Side-chain substitutions in a minibinder against a four-helix bundle protein

The target was a four-helix bundle protein. Its binding site lay mostly on helices, bordered by a loop near the N-terminus and another between helices.

Target sequence: MEHPSADLKERTKKFALRIIRVVRSLPPGLEGRMIGKQLLRSGTSVAANYRAVCRARSRPEFLAKLAIVIEKADETAFWLELLTDAGLIAEAKLKDLQSEANQLVAIFNASRTTAKKGVHSTINNQKSTIPDKKAS

Starting minibinder, 68 residues: QSVLDRLTYEYMTVREFVEAQIELYKAQRRRGIGPSKKLFKKMARKHAKAGYGEDAEFDMDDFDVDSD

Backbone model:
């Protein structure tokens, strides 16, 4: 850890850079190229979409972008797991990166839940029994 | 929440988790779109207890929620 504070812009950038290094280290062959392409796309998308979360101009936009970050972090965790289960890279080498992906999912999912509560609190009249849906 | 949520927290301290929650809250606050501070603190406590157990040792008053 380079800094004790929770600077998620820097944290997600470092995560993306570690993903890139993993992809560069994969063995040659179809499996490595195919999984590596997916991993590269999903892992770098976490960092890119977190910046979109920070720039969100409305709560619905914030929730939509945050949902994407969660999806990409979870997908990245899966590709890392698949690489180790398929024997393309040692599990010990990816253990910390897999843990980071799961930690990001936990962080962002909790924040999404909190943001959803704020949306419903702002709606003075409940027009729906579905908590995450707004009446026009 | 589920046992799976607690398993994903095992490599992250409760302090790291809460600090990340505060960062996301401040990002929303800077844009004028976030929950109230009272609601945020309530939810952050709930999430920390869900992920680290009811006996988790932390106090939201020890965190700097207001600085930007």
């Amino acid at each position: 850890m380079e800094h004790p504070s929770a600077d998620l812009k820097e944290r997600t950038k470092k995560f993306a850079l570690r993903i890139i290094r993993v992809v560069r280290s994969l063995p040659p062959g179809l499996e490595g190229r195919m999984i590596g392409k997916q991993l590269l796309r999903s892992g770098t998308s976490v960092a890119a979409n977190y910046r979109a979360v920070c720039r969100a101009r409305s709560r619905p936009e914030f929730l939509a972008k945050l949902a994407i970050v969660i999806e990409k972090a979870d997908e990245t965790a899966f590709w890392l797991e698949l690489l180790t289960d398929a024997g393309l890279i040692a599990e010990a080498k990816l253990k910390d990166l897999q843990s980071e992906a799961n930690q990001l999912v936990a962080i962002f999912n909790a924040s999404r839940t909190t943001a959803k509560k704020g949306v419903h609190s702002t709606i003075n009249n409940q027009k729906s029994t579905i908590p995450d849906k707004k009446a026009s | 929440q589920s046992v799976l949520d607690r398993l994903t927290y095992e490599y992250m301290t409760v302090r790291e988790f809460v600090e990340a929650q505060i960062e996301l809250y401040k990002a929303q606050r800077r844009r004028g779109i976030g929950p109230s501070k009272k609601l945020f603190k309530k939810m952050a406590r709930k999430h920390a207890k869900a992920g680290y157990g009811e006996d988790a040792e932390f106090d939201m008053d020890d965190f700097d929620v207001d600085s930007d």

The binder's first helix lay against a largely hydrophobic patch formed by target L8, Y50, I107 and F108, while its second helix met target A110, T113, T114 and K117. All structures and binding effects were predicted from computer-generated interfaces, not measured. Each mutant was made from the working design, the best so far, and compared with it.

The first mutant carried M43→Y, and its predicted engagement of the target waned sharply. Methionine, in the second helix, had rested against target T114 and K117, whereas the mutant could not be placed reliably. A rigid ring may have fitted poorly where a flexible chain had lain.

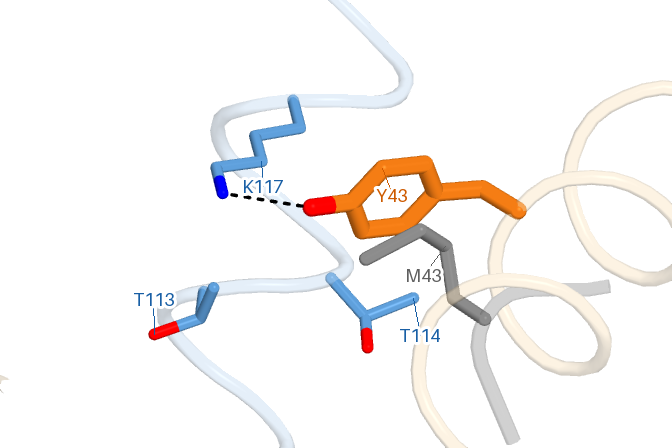
M43→Y beside target T113, T114 and K117, with the old side chain gray, the new one orange and target residues blue. Dashes in these pictures mark polar contacts in a single prediction; the text follows the consensus of the predictions, so the two can differ.

The Y9→T, I33→V mutant lost predicted affinity. Both positions lay in binder loops, where Y9 had only grazed target A106 but I33 had nestled against target A56, S58 and F62. No dependable binding arrangement emerged. Shorter valine perhaps covered that patch less well, although neither substitution was tested alone.

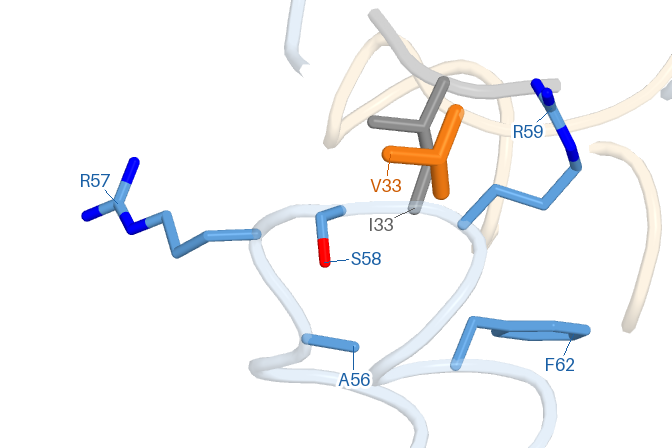
I33→V beside target A56, R57, S58, R59 and F62.

With L24→V and L39→A, the binder was expected to bind less readily. L24, in the first helix, had sat among target L8, Y50, F108 and S111, and L39, in the second, had leaned on target K117. The mutant's position was uncertain, but trimming either leucine could have removed useful nonpolar surface.

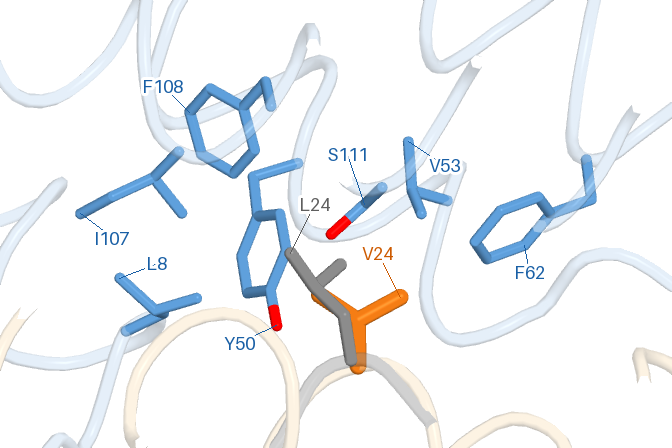
L24→V, overlaid on the earlier pose, among target L8, Y50, F108 and S111.

Modelled engagement by the A20→S mutant fell steeply. The alanine's methyl group had pointed from the first helix toward target L8 and I107, and serine yielded no convincing complex. A hydroxyl between these hydrocarbon side chains would probably shed water without finding a hydrogen-bond partner.

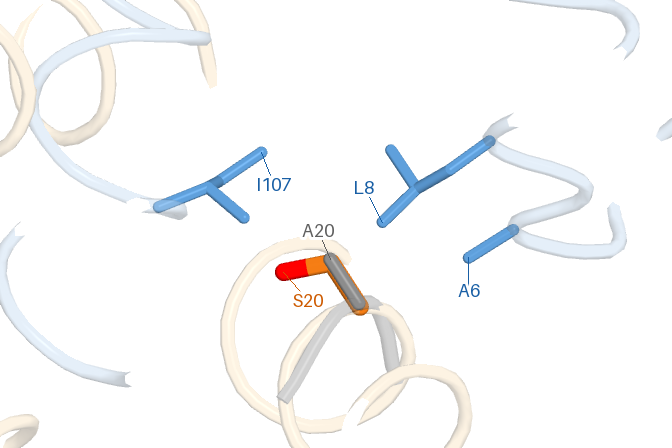
A20→S, overlaid on the earlier pose, near target A6, L8 and I107.

The H47→F mutant lost a great deal of predicted affinity. From the second helix, histidine had touched target A110 and T113 and hydrogen-bonded to T114 and the A110 backbone. Phenylalanine keeps a ring but cannot make those bonds, which may be why the mutant found no clear placement.

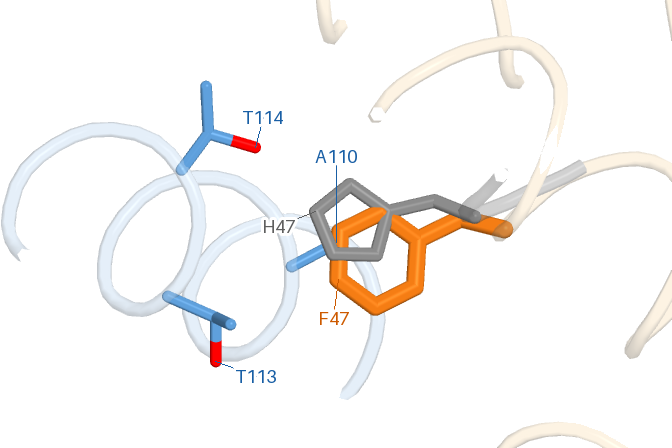
H47→F beside target A110, T113 and T114.

Given F17→M and L39→E, the binder was predicted to bind far less readily. The F17 ring in the first helix had covered target I107 and A110, and binder L39 had met target K117. Glutamate might in principle pair with that lysine, but there was no trustworthy complex to show it. Either substitution could have been responsible.

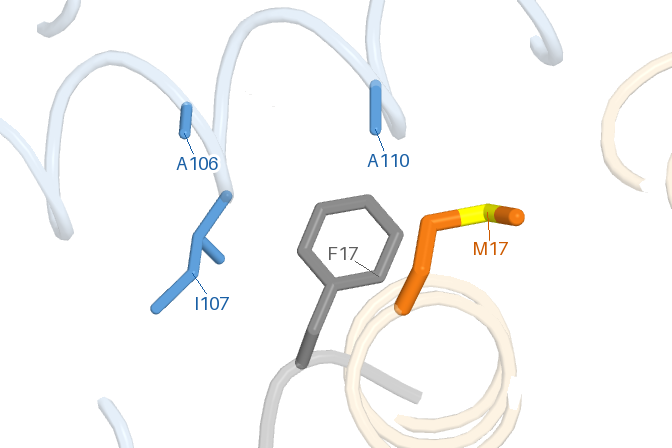
F17→M beside target A106, I107 and A110.

Computed engagement by the Y9→I, L24→Q mutant dropped markedly. Its contacts could not be established. Since binder Y9 had been peripheral and L24 had occupied the target's hydrophobic patch, the polar amide at position 24 seemed the likelier cause.

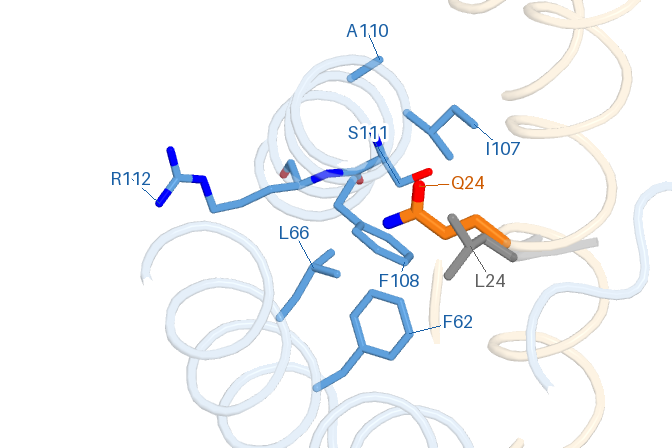
L24→Q, overlaid on the earlier pose, near target F62, I107, F108 and S111.

The Q21→D mutant suffered a large loss of predicted affinity. Glutamine had reached from the first helix to hydrogen-bond with target S111 and the backbone of I107 and S111. The mutant had no well-defined binding mode. Aspartate is shorter and, when charged, has no side-chain hydrogen to donate, so it probably could not maintain those bonds.

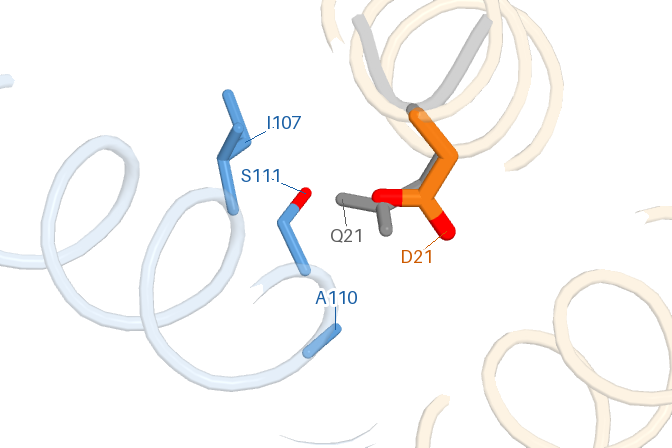
Q21→D, overlaid on the earlier pose, near target I107, A110 and S111.

Carrying F40→V, the binder was expected to bind much less readily. F40 had only brushed target T114, and the mutant could not be positioned with confidence, so the contacts did not explain the loss. The ring may have supported the binder's own fold around its second helix.

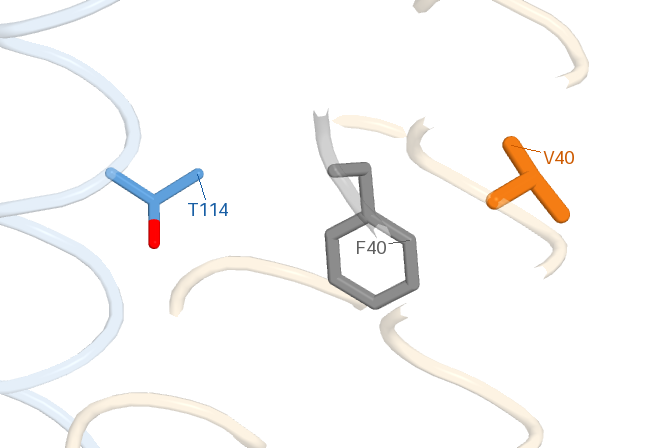
F40→V, overlaid on the earlier pose, near target T114.

Predicted engagement by the A20→G, Q21→V mutant weakened greatly. No reliable complex was obtained. Glycine removed the methyl that had faced target L8 and I107, and valine removed the amide that had bonded to target I107 and S111. Both also favor helices less than the residues they replaced, so several causes were plausible.

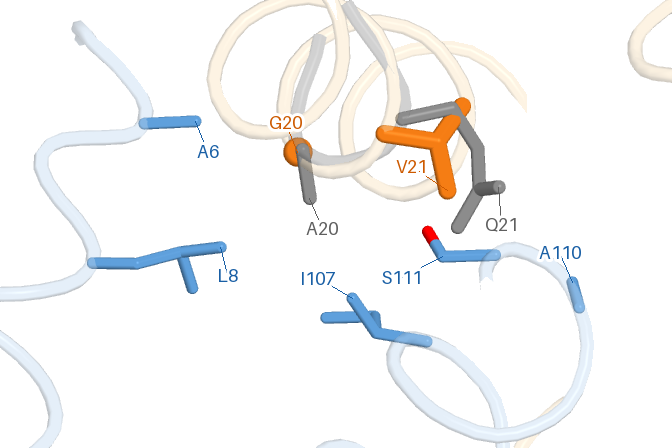
A20→G and Q21→V, overlaid on the earlier pose, near target L8, I107 and S111.

The L24→V, P35→I mutant lost modelled affinity. Binder P35, in the loop between the helices, had lightly touched target R59 and T114, and the new contacts were unresolved. This second decline involving L24→V suggested, without isolating it, that valine filled the hydrophobic patch less well than leucine. The starting sequence remained the working design.

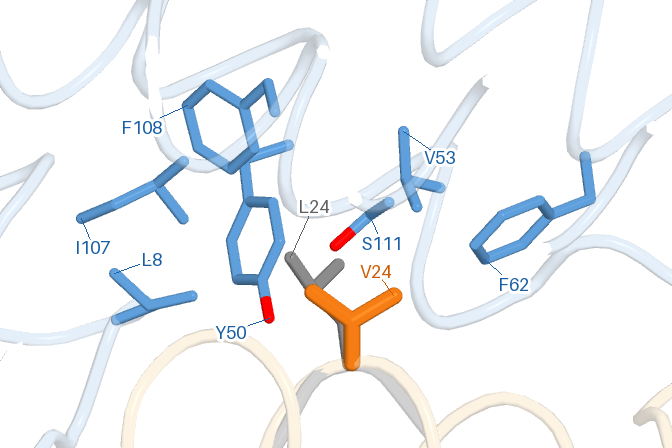
L24→V, overlaid on the earlier pose, among target L8, Y50, F108 and S111.

With A27→M and I33→F, the binder was predicted to bind far more readily. A27 had made no lasting target contact, but methionine reached from the first helix to target V53 and C54. Phenylalanine lay against target R57, S58, R59 and F62, without isoleucine's contact with A56 or its backbone hydrogen bond to R59. Binder R31 also gained a hydrogen bond to the target C54 backbone. The larger nonpolar side chains probably covered this end of the site more fully, though their shares were unknown. Both entered the working design.

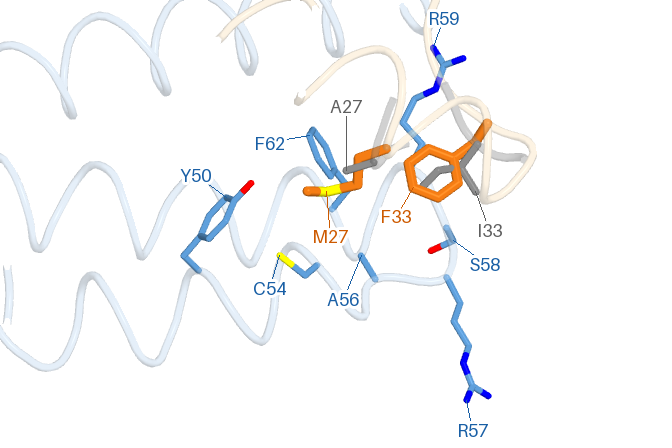
A27→M and I33→F beside target Y50, C54, R57, R59 and F62.

Computed engagement by the F17→L, A20→Y mutant persisted roughly unchanged. Leucine kept target I107 but gave up A106 and A110, while tyrosine retained alanine's contacts with target L8 and I107 and added A6 and R11. A gain may have offset a loss, and position 20 evidently had room for a ring in this setting. Neither substitution was kept.

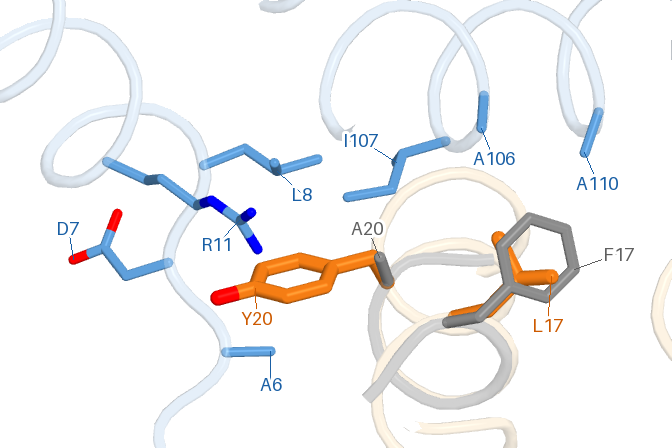
F17→L and A20→Y beside target A6, L8, R11, I107 and A110.

The Y11→G mutant gained predicted affinity. In the working design, this loop tyrosine had hydrogen-bonded to target K95 and rested on S99. Glycine scarcely met target Q103, but neighboring binder E10 now lay against target N102 and made backbone hydrogen bonds to S99 and Q103. Glycine's flexibility may have let the loop settle more favorably along the target helix. The substitution was carried forward.

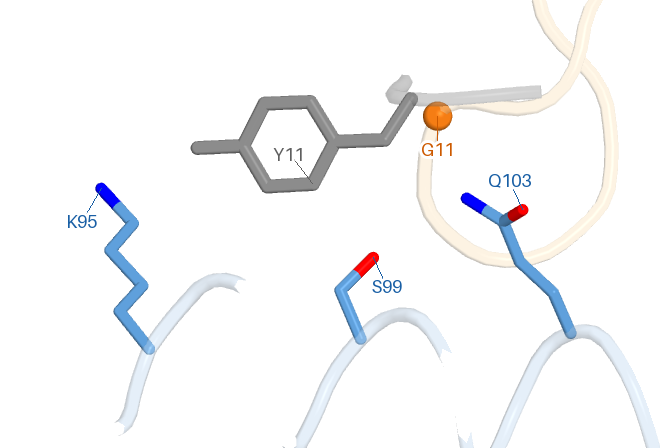
Y11→G beside target K95, S99 and Q103.

Bearing Y9→A and R31→Q, the binder was expected to bind about as before. Alanine lost a faint contact with target A106. Arginine, in the first helix, had bonded to the target C54 backbone and touched R55, whereas glutamine only skimmed target A56. Relief of repulsion from target R57 may have compensated, as may new packing of binder L7 and F17 against target A106. The working design stayed as it was.

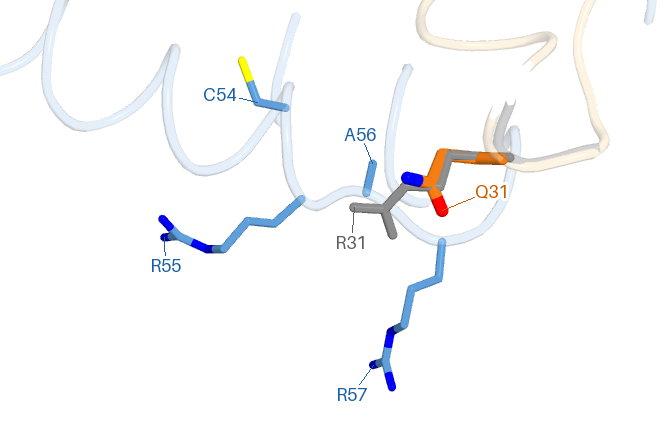
R31→Q beside target C54, R55, A56 and R57.

Modelled engagement by the L24→E, M43→S mutant waned severely. Glutamate hydrogen-bonded to target Y50 but lost F108, and serine hydrogen-bonded to target T114 but lost K117. Binder M27 also shifted from target Y50 and V53 to F62. The new bonds apparently could not repay the cost of placing a charge in a hydrophobic patch, shortening the methionine, or both.

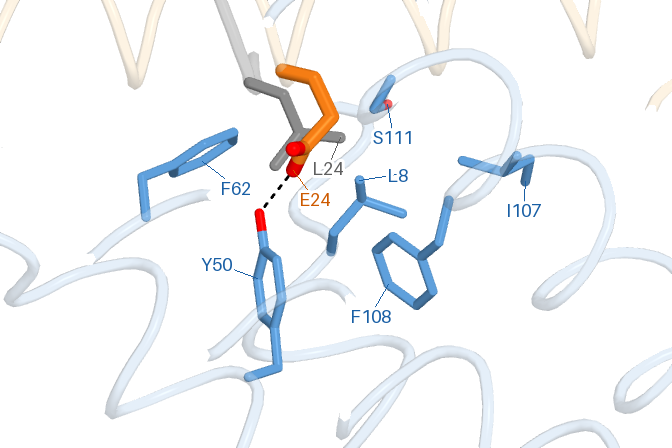
L24→E among target L8, Y50, F108 and S111.

The E23→I, F33→I mutant lost much of its predicted affinity. E23, in the first helix, had hydrogen-bonded to the backbone of target D7 and L8 despite the like charge of D7, and binder F33 had spanned target A56 through R59 and F62. The mutant's placement was unreliable. Isoleucine could supply neither the carboxylate's bonds nor the ring's breadth, and either loss may have mattered.

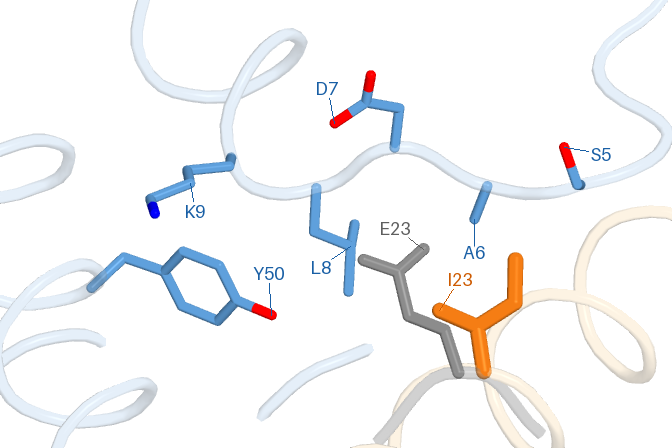
E23→I, overlaid on the earlier pose, near target A6, D7 and L8.

With G51→L, the binder was predicted to bind more readily. Glycine had made no consistent target contact, whereas leucine extended from the second helix onto target A106. Binder E10 also exchanged its backbone bond to target S99 for side-chain bonds to S99 and N102. Leucine plausibly added nonpolar contact while steadying its helix, and it was kept.

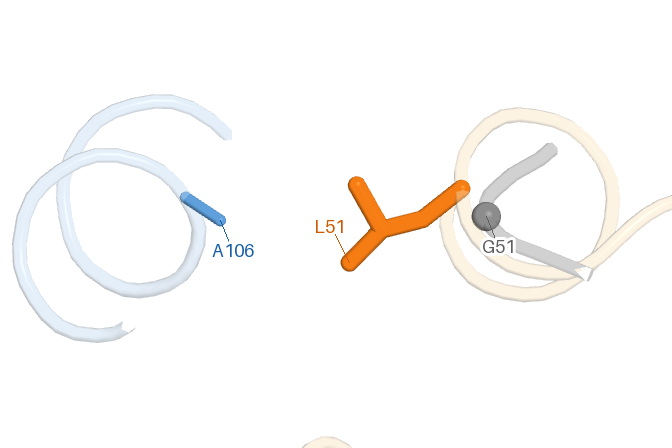
G51→L beside target A106.

The best design overall combined Y11→G, A27→M, I33→F and G51→L. Its interface was modelled with confidence, and its predicted binding was far better than that of the start.

Final sequence: QSVLDRLTYEGMTVREFVEAQIELYKMQRRRGFGPSKKLFKKMARKHAKALYGEDAEFDMDDFDVDSD

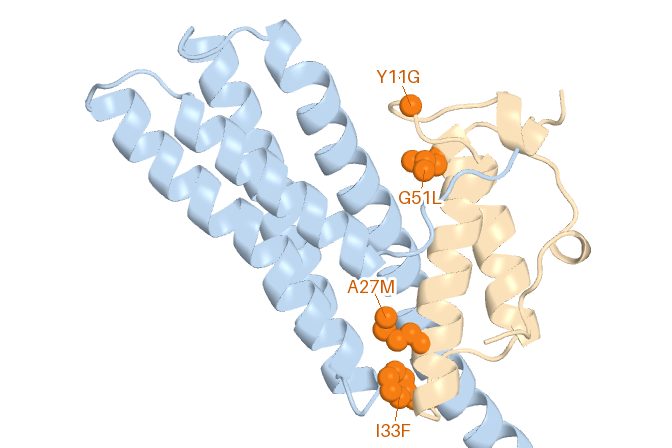
The final complex, with the target pale blue, the binder pale orange and side chains that differ from the start as orange spheres.

Against this target, the predictions favored a nonpolar center flanked by hydrogen-bonding side chains. Leucine at binder position 24 suited target L8, Y50 and F108, and alanine at 20 suited target L8 and I107, although tyrosine was tolerated there alongside F17→L. Binder Q21 and H47 supplied hydrogen bonds to the target backbone, as did E23, whose importance was less certain. Flexible M43 and aromatic F40 were also worth keeping in the binder.

Around that center, the predictions favored larger hydrophobic side chains: binder M27 and F33 together against the target stretch from Y50 to F62, and binder L51 against target A106. They also preferred glycine at loop position 11. They disfavored serine at 20, aspartate at 21, valine at 40, tyrosine at 43 and phenylalanine at 47, as well as every paired mutant that made position 24 shorter, polar or charged.